Target, the transcriptional repressor DicA from Eubacteriales: MEFDYKGIGSRLQKRRKELGYTQEYVSEQTGITPFYISKMENGHVRFSLDMLITLTNCLKMDLGTALFGQRLIRDNTPASDFLFFYERASKKQRQILDNLVELIKTI

Starting design, an 89-residue minibinder: SDDEETAENNALWARMRERARELRRLIEALDDPGEADELLMQLLAGGYEFFFDLMFGSRRQRAEARERMRRLLREQEPKVERLRRRAAA

Co-folded model of the target and the binder:
Amino acid sequence: MEFDYKGIGSRLQKRRKELGYTQEYVSEQTGITPFYISKMENGHVRFSLDMLITLTNCLKMDLGTALFGQRLIRDNTPASDFLFFYERASKKQRQILDNLVELIKTI
Amino acid sequence: SDDEETAENNALWARMRERARELRRLIEALDDPGEADELLMQLLAGGYEFFFDLMFGSRRQRAEARERMRRLLREQEPKVERLRRRAAA
Repeated sequence: MEFDYKGIGSRLQKRRKELGYTQEYVSEQTGITPFYISKMENGHVRFSLDMLITLTNCLKMDLGTALFGQRLIRDNTPASDFLFFYERASKKQRQILDNLVELIKTI
Repeated sequence: SDDEETAENNALWARMRERARELRRLIEALDDPGEADELLMQLLAGGYEFFFDLMFGSRRQRAEARERMRRLLREQEPKVERLRRRAAA
């Protein structure tokens, strides 16, 4: 799969605007300059994974959604509800979630 | 069987984590690690896709997801090898 920095940037911008955040506010929270945030949102820079993680954390956004669009765990189960989902999940579902969490921690 | 499927899934998760650790080391070692960053992002996106299919997919979709992940890891290997050589030079 080729990375679509423009598509990723567009989804980051959309999420930022949904939250009502300015680029300046995001800059204050992340340490990334407003200029660089603008370049990330427009796909004008090949940003690092660390920058993507930092920005998606600030934007309360699932990394999978940022990377490839509408791929959420479920439409009505946002990543911020991980604990609620985990407490109700079967043993098999918990194991799958644990593996994803371990991968994220390694990346 | 369910136990065999779980073992296959866990083996792939372990391979993905091992690849991620190596790519992280290459990022730290290289002056221009852009390709290594892209491979890590591929792996993360693939991991979310694998998670989604394992969680909510049919037996066929889960099997296809395992094959896609095997292919991703296989296709990354020559790129990782080039990065290893760059880091060693």

The binder's first helix lies along the target's C-terminal stretch, from N99 to I107. Its second helix crosses a largely hydrophobic surface that includes the target's F3, L49, L67, F68, I96 and L100, bordered by the charged R46 and D50. All structures and outcomes here are computed predictions, untested by experiment.

## Candidate 1: Q42W

The binder's Q42, in helix 2, rests against the target's F3. With Q42W, predicted affinity increases, and the candidate becomes the running best. The tryptophan covers the target's M1 and E2 as well as F3, while the binder's E38 and M41 add nearby contacts. The broad ring probably buries more of the target's N-terminus than glutamine can.

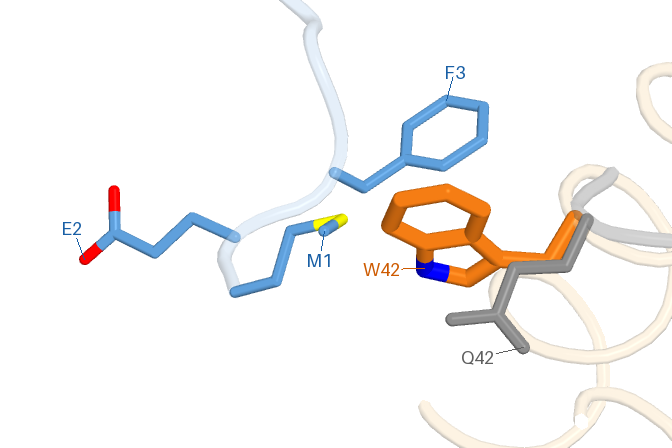
Q42W beside target M1, E2 and F3, with the old side chain gray, the new one orange and target residues blue. The close-ups each come from a single predicted structure, whose polar contacts are dashed; only those that persist from model to model count as bonds in the text.

## Candidate 2: R17E + R21Y + F52L

In helix 1, R17 hydrogen-bonds to the target's N99 and touches E102 and L103, while R21 meets T106. In helix 2, F52 contacts the target's F68 and Q70. The candidate ranks far lower and is dropped. No reliable binding mode emerges. Placing glutamate near the target's E102 may cause repulsion, but the three substitutions cannot be separated.

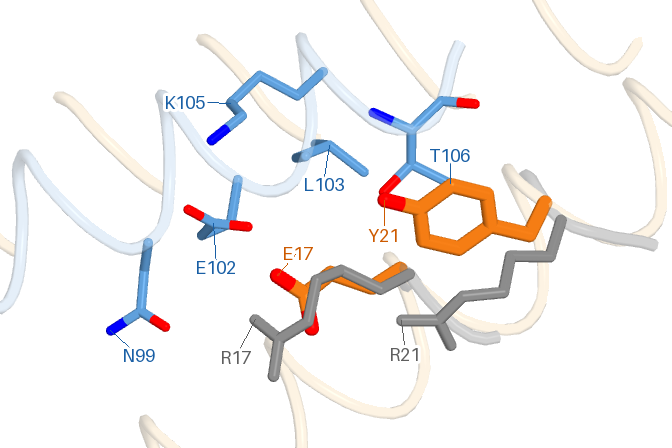
R17E and R21Y laid onto the earlier pose, near target N99, E102, L103 and T106.

## Candidate 3: W13L + D37V + M41W

The binder's W13 lies on target N99 and L100, D37 touches S48, and M41 nestles among F3, Y5, F47, S48 and L49. This combination is predicted to be strongly deleterious and is discarded. Its placement is uncertain. Tryptophan might crowd the space methionine fills, though either other change could also be responsible.

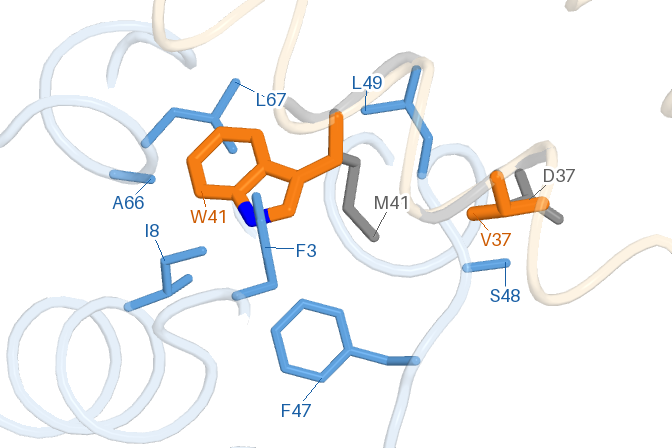
M41W and D37V laid onto the earlier pose, near target F3, F47, S48 and L49.

## Candidate 4: F52Y

The binder's F52 sits against the target's F68 and Q70. Adding a hydroxyl gives a candidate that ranks higher and is carried forward. Tyrosine keeps the F68 contact but shows no new hydrogen bond, so the contacts do not explain the gain.

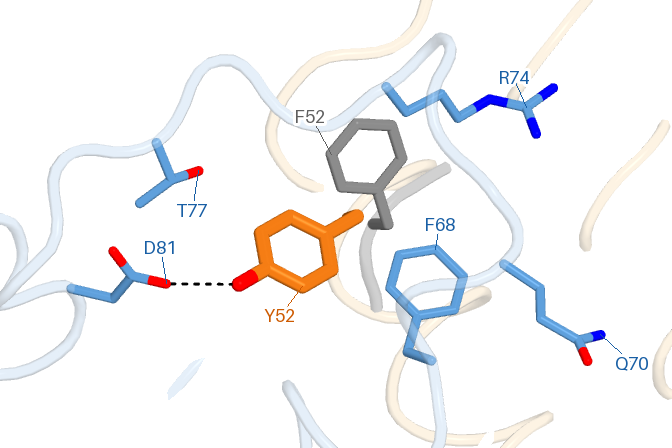
F52Y with target F68, Q70 and R74.

## Candidate 5: T6L + A45V + E49Q

T6, in helix 1, grazes the target's Q95. In helix 2, A45 only brushes target L67 and F68, and E49 leans on F68. The result is expected to be a stronger binder, and all three substitutions are kept.

V45 now sits firmly against the target's F3 and L67, while L6 and Q49 keep much the same contacts as their predecessors. The binder's R24 gains a hydrogen bond to the backbone of target I107, although M41, Y48 and Y52 each lose some packing. Better hydrophobic filling by valine is a plausible contribution, but it is not tested alone.

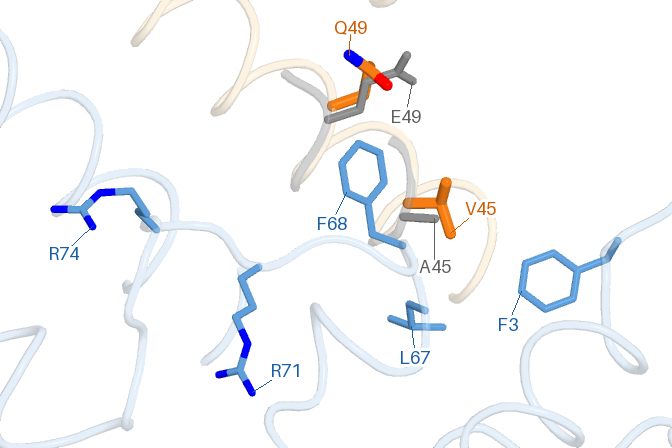
A45V and E49Q near target F3, L67 and F68.

## Candidate 6: W13R + R21G

Both positions belong to helix 1, where W13 covers the target's N99 and L100 and R21 touches T106. Predicted affinity decreases sharply, and the running best stands. The complex has no dependable arrangement. Losing the aromatic surface could matter, as could glycine's missing side chain and tendency to loosen helices.

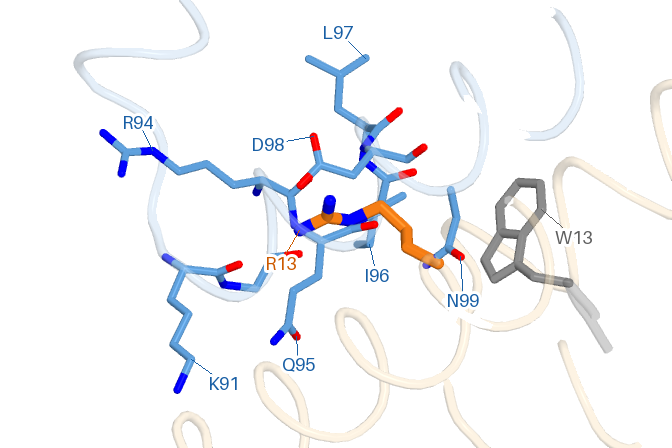
W13R laid onto the earlier pose, near target Q95, I96 and N99.

## Candidate 7: L40R

The binder's L40, in helix 2, lies against the target's L49 and I107. L40R is far inferior by the score and is rejected. Yet arginine retains both contacts, forms a salt bridge with target D50 and hydrogen-bonds to the I107 backbone. The cost of putting a charge in a hydrophobic spot may outweigh these additions, particularly as the binder's R24 already engages both polar partners.

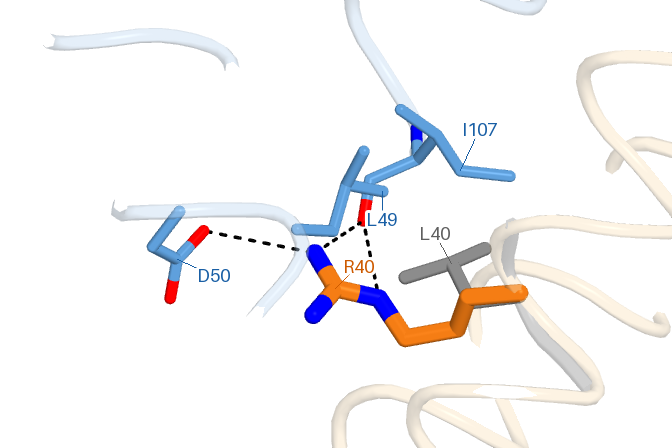
L40R with target L49, D50 and I107.

## Candidate 8: A63R

The binder's A63, in helix 3, has no consistent contact with the target. A63R is predicted to be neutral and is not adopted. Arginine finds no steady partner either, presumably because the position lies outside the interface.

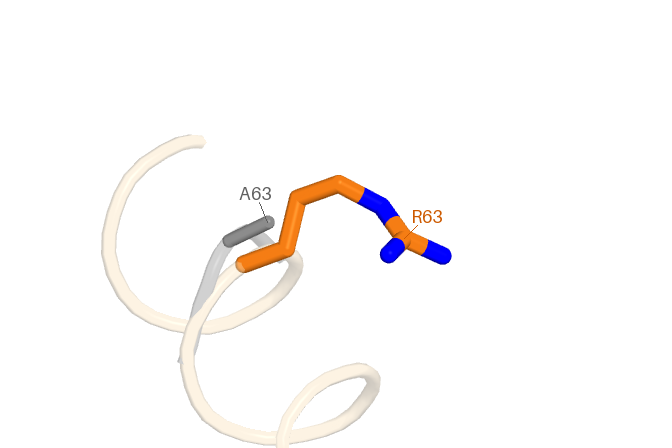
A63R, with no target residue close enough to draw.

## Candidate 9: Y48D

In helix 2, Y48 hydrogen-bonds to the backbone of target G64 and fits among G64, F68, L72, L100 and I104. The Y48D candidate is expected to be a much weaker binder and is set aside. It cannot be placed with confidence. Aspartate is probably too short for the hydrogen bond, and would leave a cavity and a charge in a nonpolar pocket.

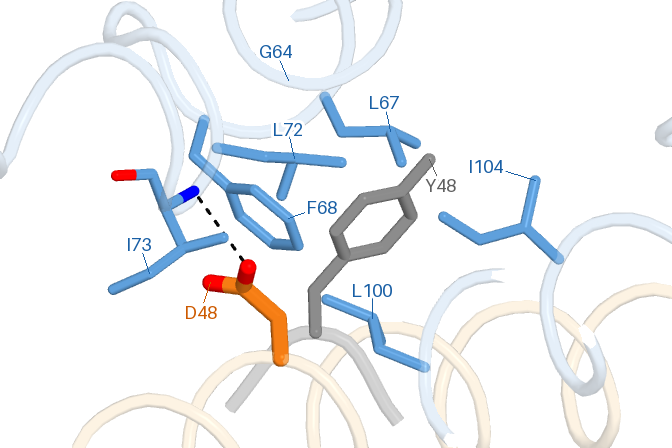
Y48D among target G64, F68, L72, L100 and I104.

## Candidate 10: L40W + L54Q

The binder's L40 contacts target L49 and I107, and L54, farther along helix 2, contacts I96. The pair ranks far lower and is not kept. No convincing pose remains. Excess bulk at 40, added polarity at 54, or both could spoil the hydrophobic fit.

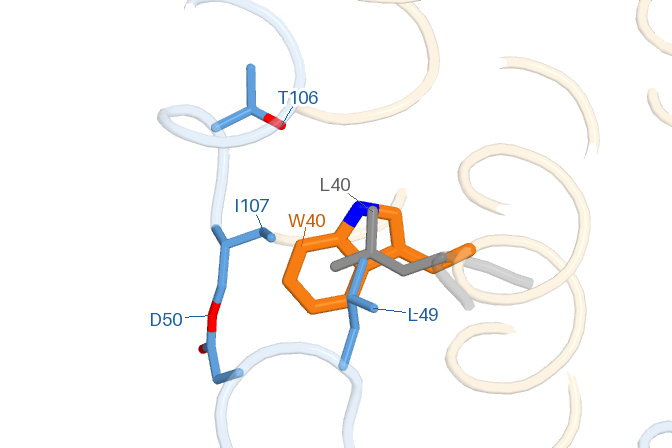
L40W beside target L49, D50, T106 and I107.

## Candidate 11: E38R

E38, in helix 2, forms a salt bridge with the target's R46, hydrogen-bonds to Y5 and lies against F3 and Y5. Reversing its charge is predicted to be highly deleterious, so glutamate stays. R38 loses those interactions and brings a positive charge close to R46, and the binder's M41 loses contact with Y5. Repulsion in place of attraction is the likely cause.

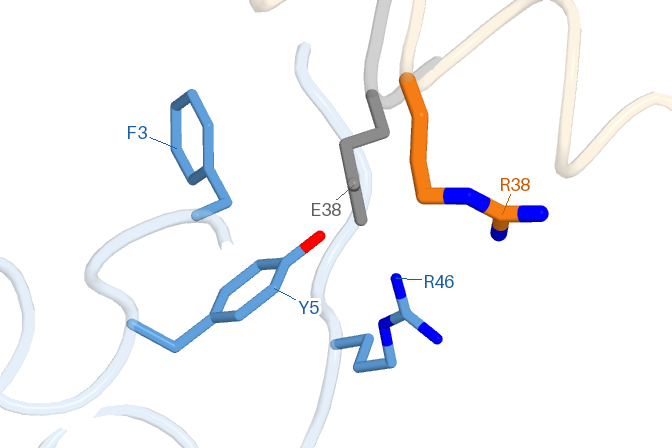
E38R near target F3, Y5 and R46.

## Candidate 12: Q49F

The binder's Q49 rests on the target's F68. With Q49F, predicted affinity falls steeply, and the substitution is dropped. An aromatic pair might seem attractive, but no trustworthy pose is found. The rigid ring may not fit where flexible glutamine does, though the contacts cannot confirm this.

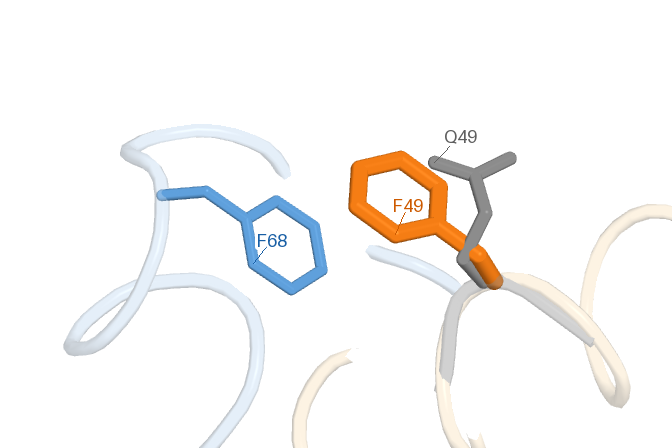
Q49F beside target F68.

## Candidate 13: E28A + W42Q

E28, in helix 1, makes no lasting target contact, while W42 spans the target's M1, E2 and F3. This candidate ranks far below the running best, which is retained. A28 also stays clear of the target, Q42 reaches only F3, and the binder's E38 and M41 lose packing on Y5. Since candidate 1 isolates the opposite change at 42, removing tryptophan probably accounts for at least part of the decline.

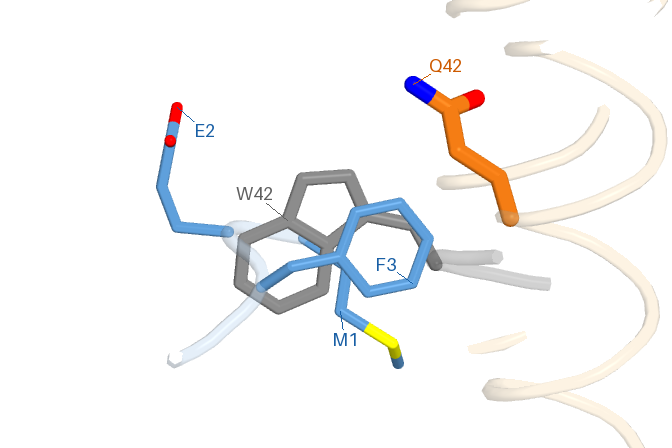
W42Q with target M1, E2 and F3.

## Candidate 14: A20G + G46A

A20, in helix 1, touches the target's T106, whereas G46, in helix 2, has no regular partner on the target. The pair is predicted to be beneficial and joins the running best. G20 makes only glancing contact with T106, and A46 has no steady contact. The binder's W13 gains target L103 and R17 gains T106, while L44 loses L103. Glycine may let helix 1 settle differently, and alanine may stabilize helix 2, but neither effect is isolated.

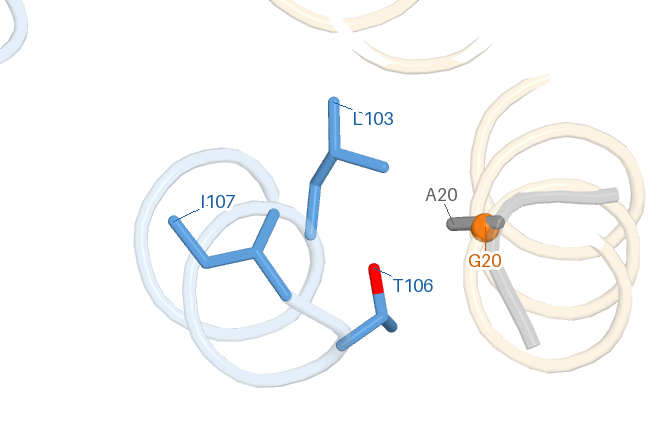
A20G near target L103, T106 and I107.

## Candidate 15: Y52R

The binder's Y52 now just skims the target's F68 and Q70. Y52R leaves predicted affinity essentially unchanged, and tyrosine is retained. Arginine lies against F68, suggesting that this peripheral position can accept a long, charged side chain.

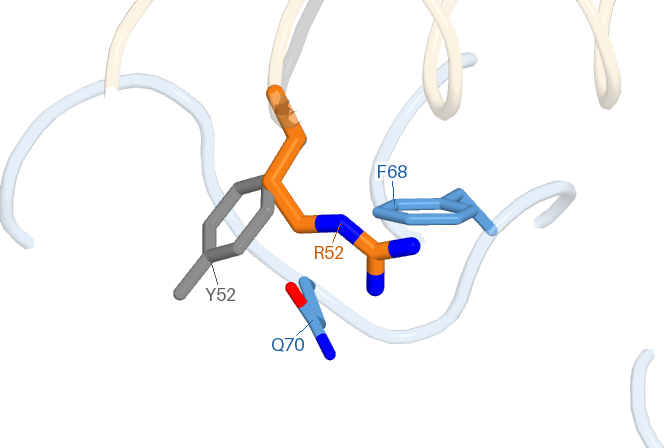
Y52R beside target F68 and Q70.

## Candidate 16: D37E + E38I + Y52K

The binder's D37 touches target S48 and hydrogen-bonds to the L49 backbone. E38 contacts F3 and hydrogen-bonds to Y5, and Y52 lightly touches F68 and Q70. The combination is markedly inferior by the score and is abandoned. Its binding mode is unresolved. Because position 52 tolerates arginine, suspicion falls more on the others: glutamate may be too long at 37, and isoleucine cannot make the hydrogen bond at 38.

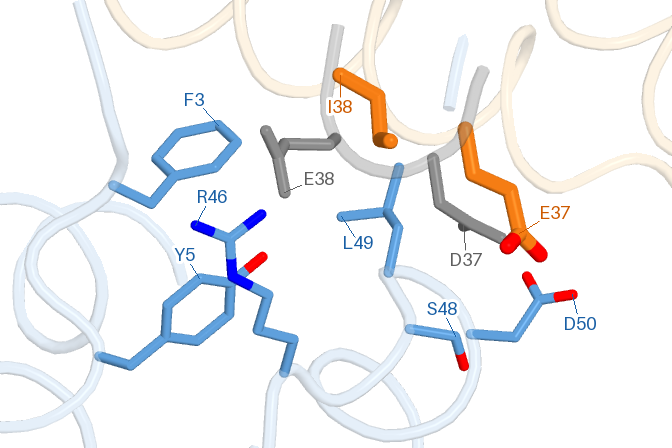
E38I and D37E near target F3, Y5, R46, S48 and L49.

## Candidate 17: M16L + L44Q + F51M

The binder's M16 meets target L103, L44 sits among L49, L67 and I107, and F51 lies against L72, I96, L97 and L100. A much weaker binder is expected from these substitutions, and none is kept. The prediction settles on no clear pose. Polar glutamine at 44 is one possible cause, alongside the altered shapes at 16 and 51.

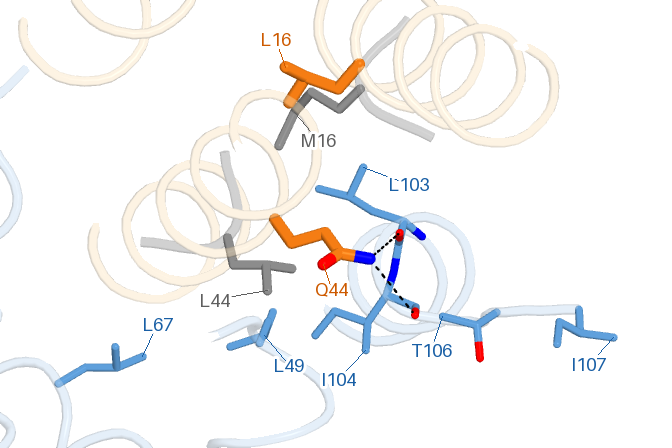
L44Q and M16L near target L49, L67, L103 and I107.

## Candidate 18: L44K

The binder's L44 is surrounded by the target's nonpolar L49, L67 and I107. L44K ranks far lower, so leucine remains. The binder shifts, with K44 still touching I107 but now forming a salt bridge with target D62 and approaching the like-charged R71. The binder's R24 loses its salt bridge to D50, and D37 loses its hold on S48 and L49. The shift probably spares lysine from burial at the expense of the original fit.

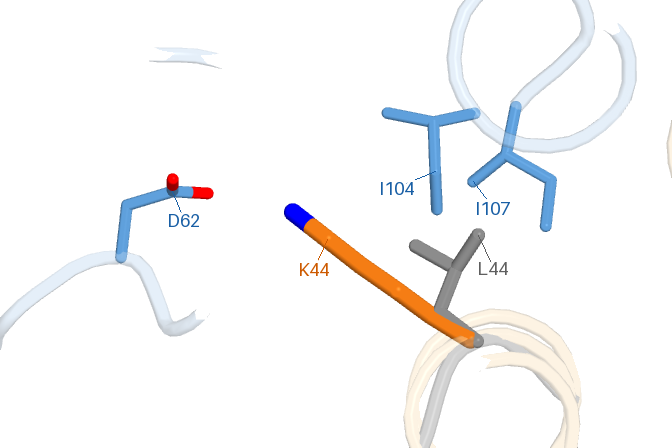
L44K with the old binder laid onto the new pose, near target D62, I104 and I107.

## The resulting design

Candidate 14 is the overall best: SDDEELAENNALWARMRERGRELRRLIEALDDPGEADELLMWLLVAGYQFFYDLMFGSRRQRAEARERMRRLLREQEPKVERLRRRAAA

It carries T6L + A20G + Q42W + A45V + G46A + E49Q + F52Y, ranks far higher than the starting design, and has a confidently predicted interface.

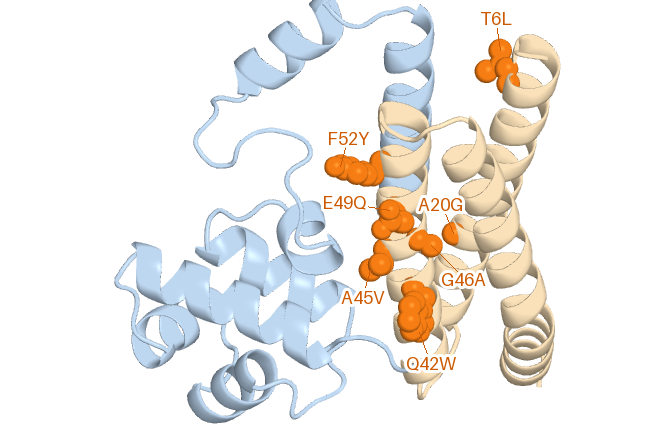
The final complex, with the target pale blue, the binder pale orange and side chains that differ from the start as orange spheres.

## What the target wants

The predictions favor a hydrophobic face on binder helix 2. Leucines at 40 and 44 meet the target's L49 and I107, Y48 fills the pocket beside G64, and W42 covers the N-terminus. M41, V45, F51, L54 and M55 complete this face, while W13, M16, R17 and R21 hold helix 1 against the target's C-terminal stretch, though none of these is tested individually.

At the rim, the modelled interface favors glutamate at binder position 38, near target Y5 and R46. It also retains hydrogen bonds from D37 to the target's L49 backbone and from R17 to N99, and a salt bridge from R24 to D50. Binder positions 52 and 63 tolerate arginine.

The predictions argue against arginine at 38, phenylalanine at 49, and charged side chains at 40, 44 or 48, even when they offer a new salt bridge.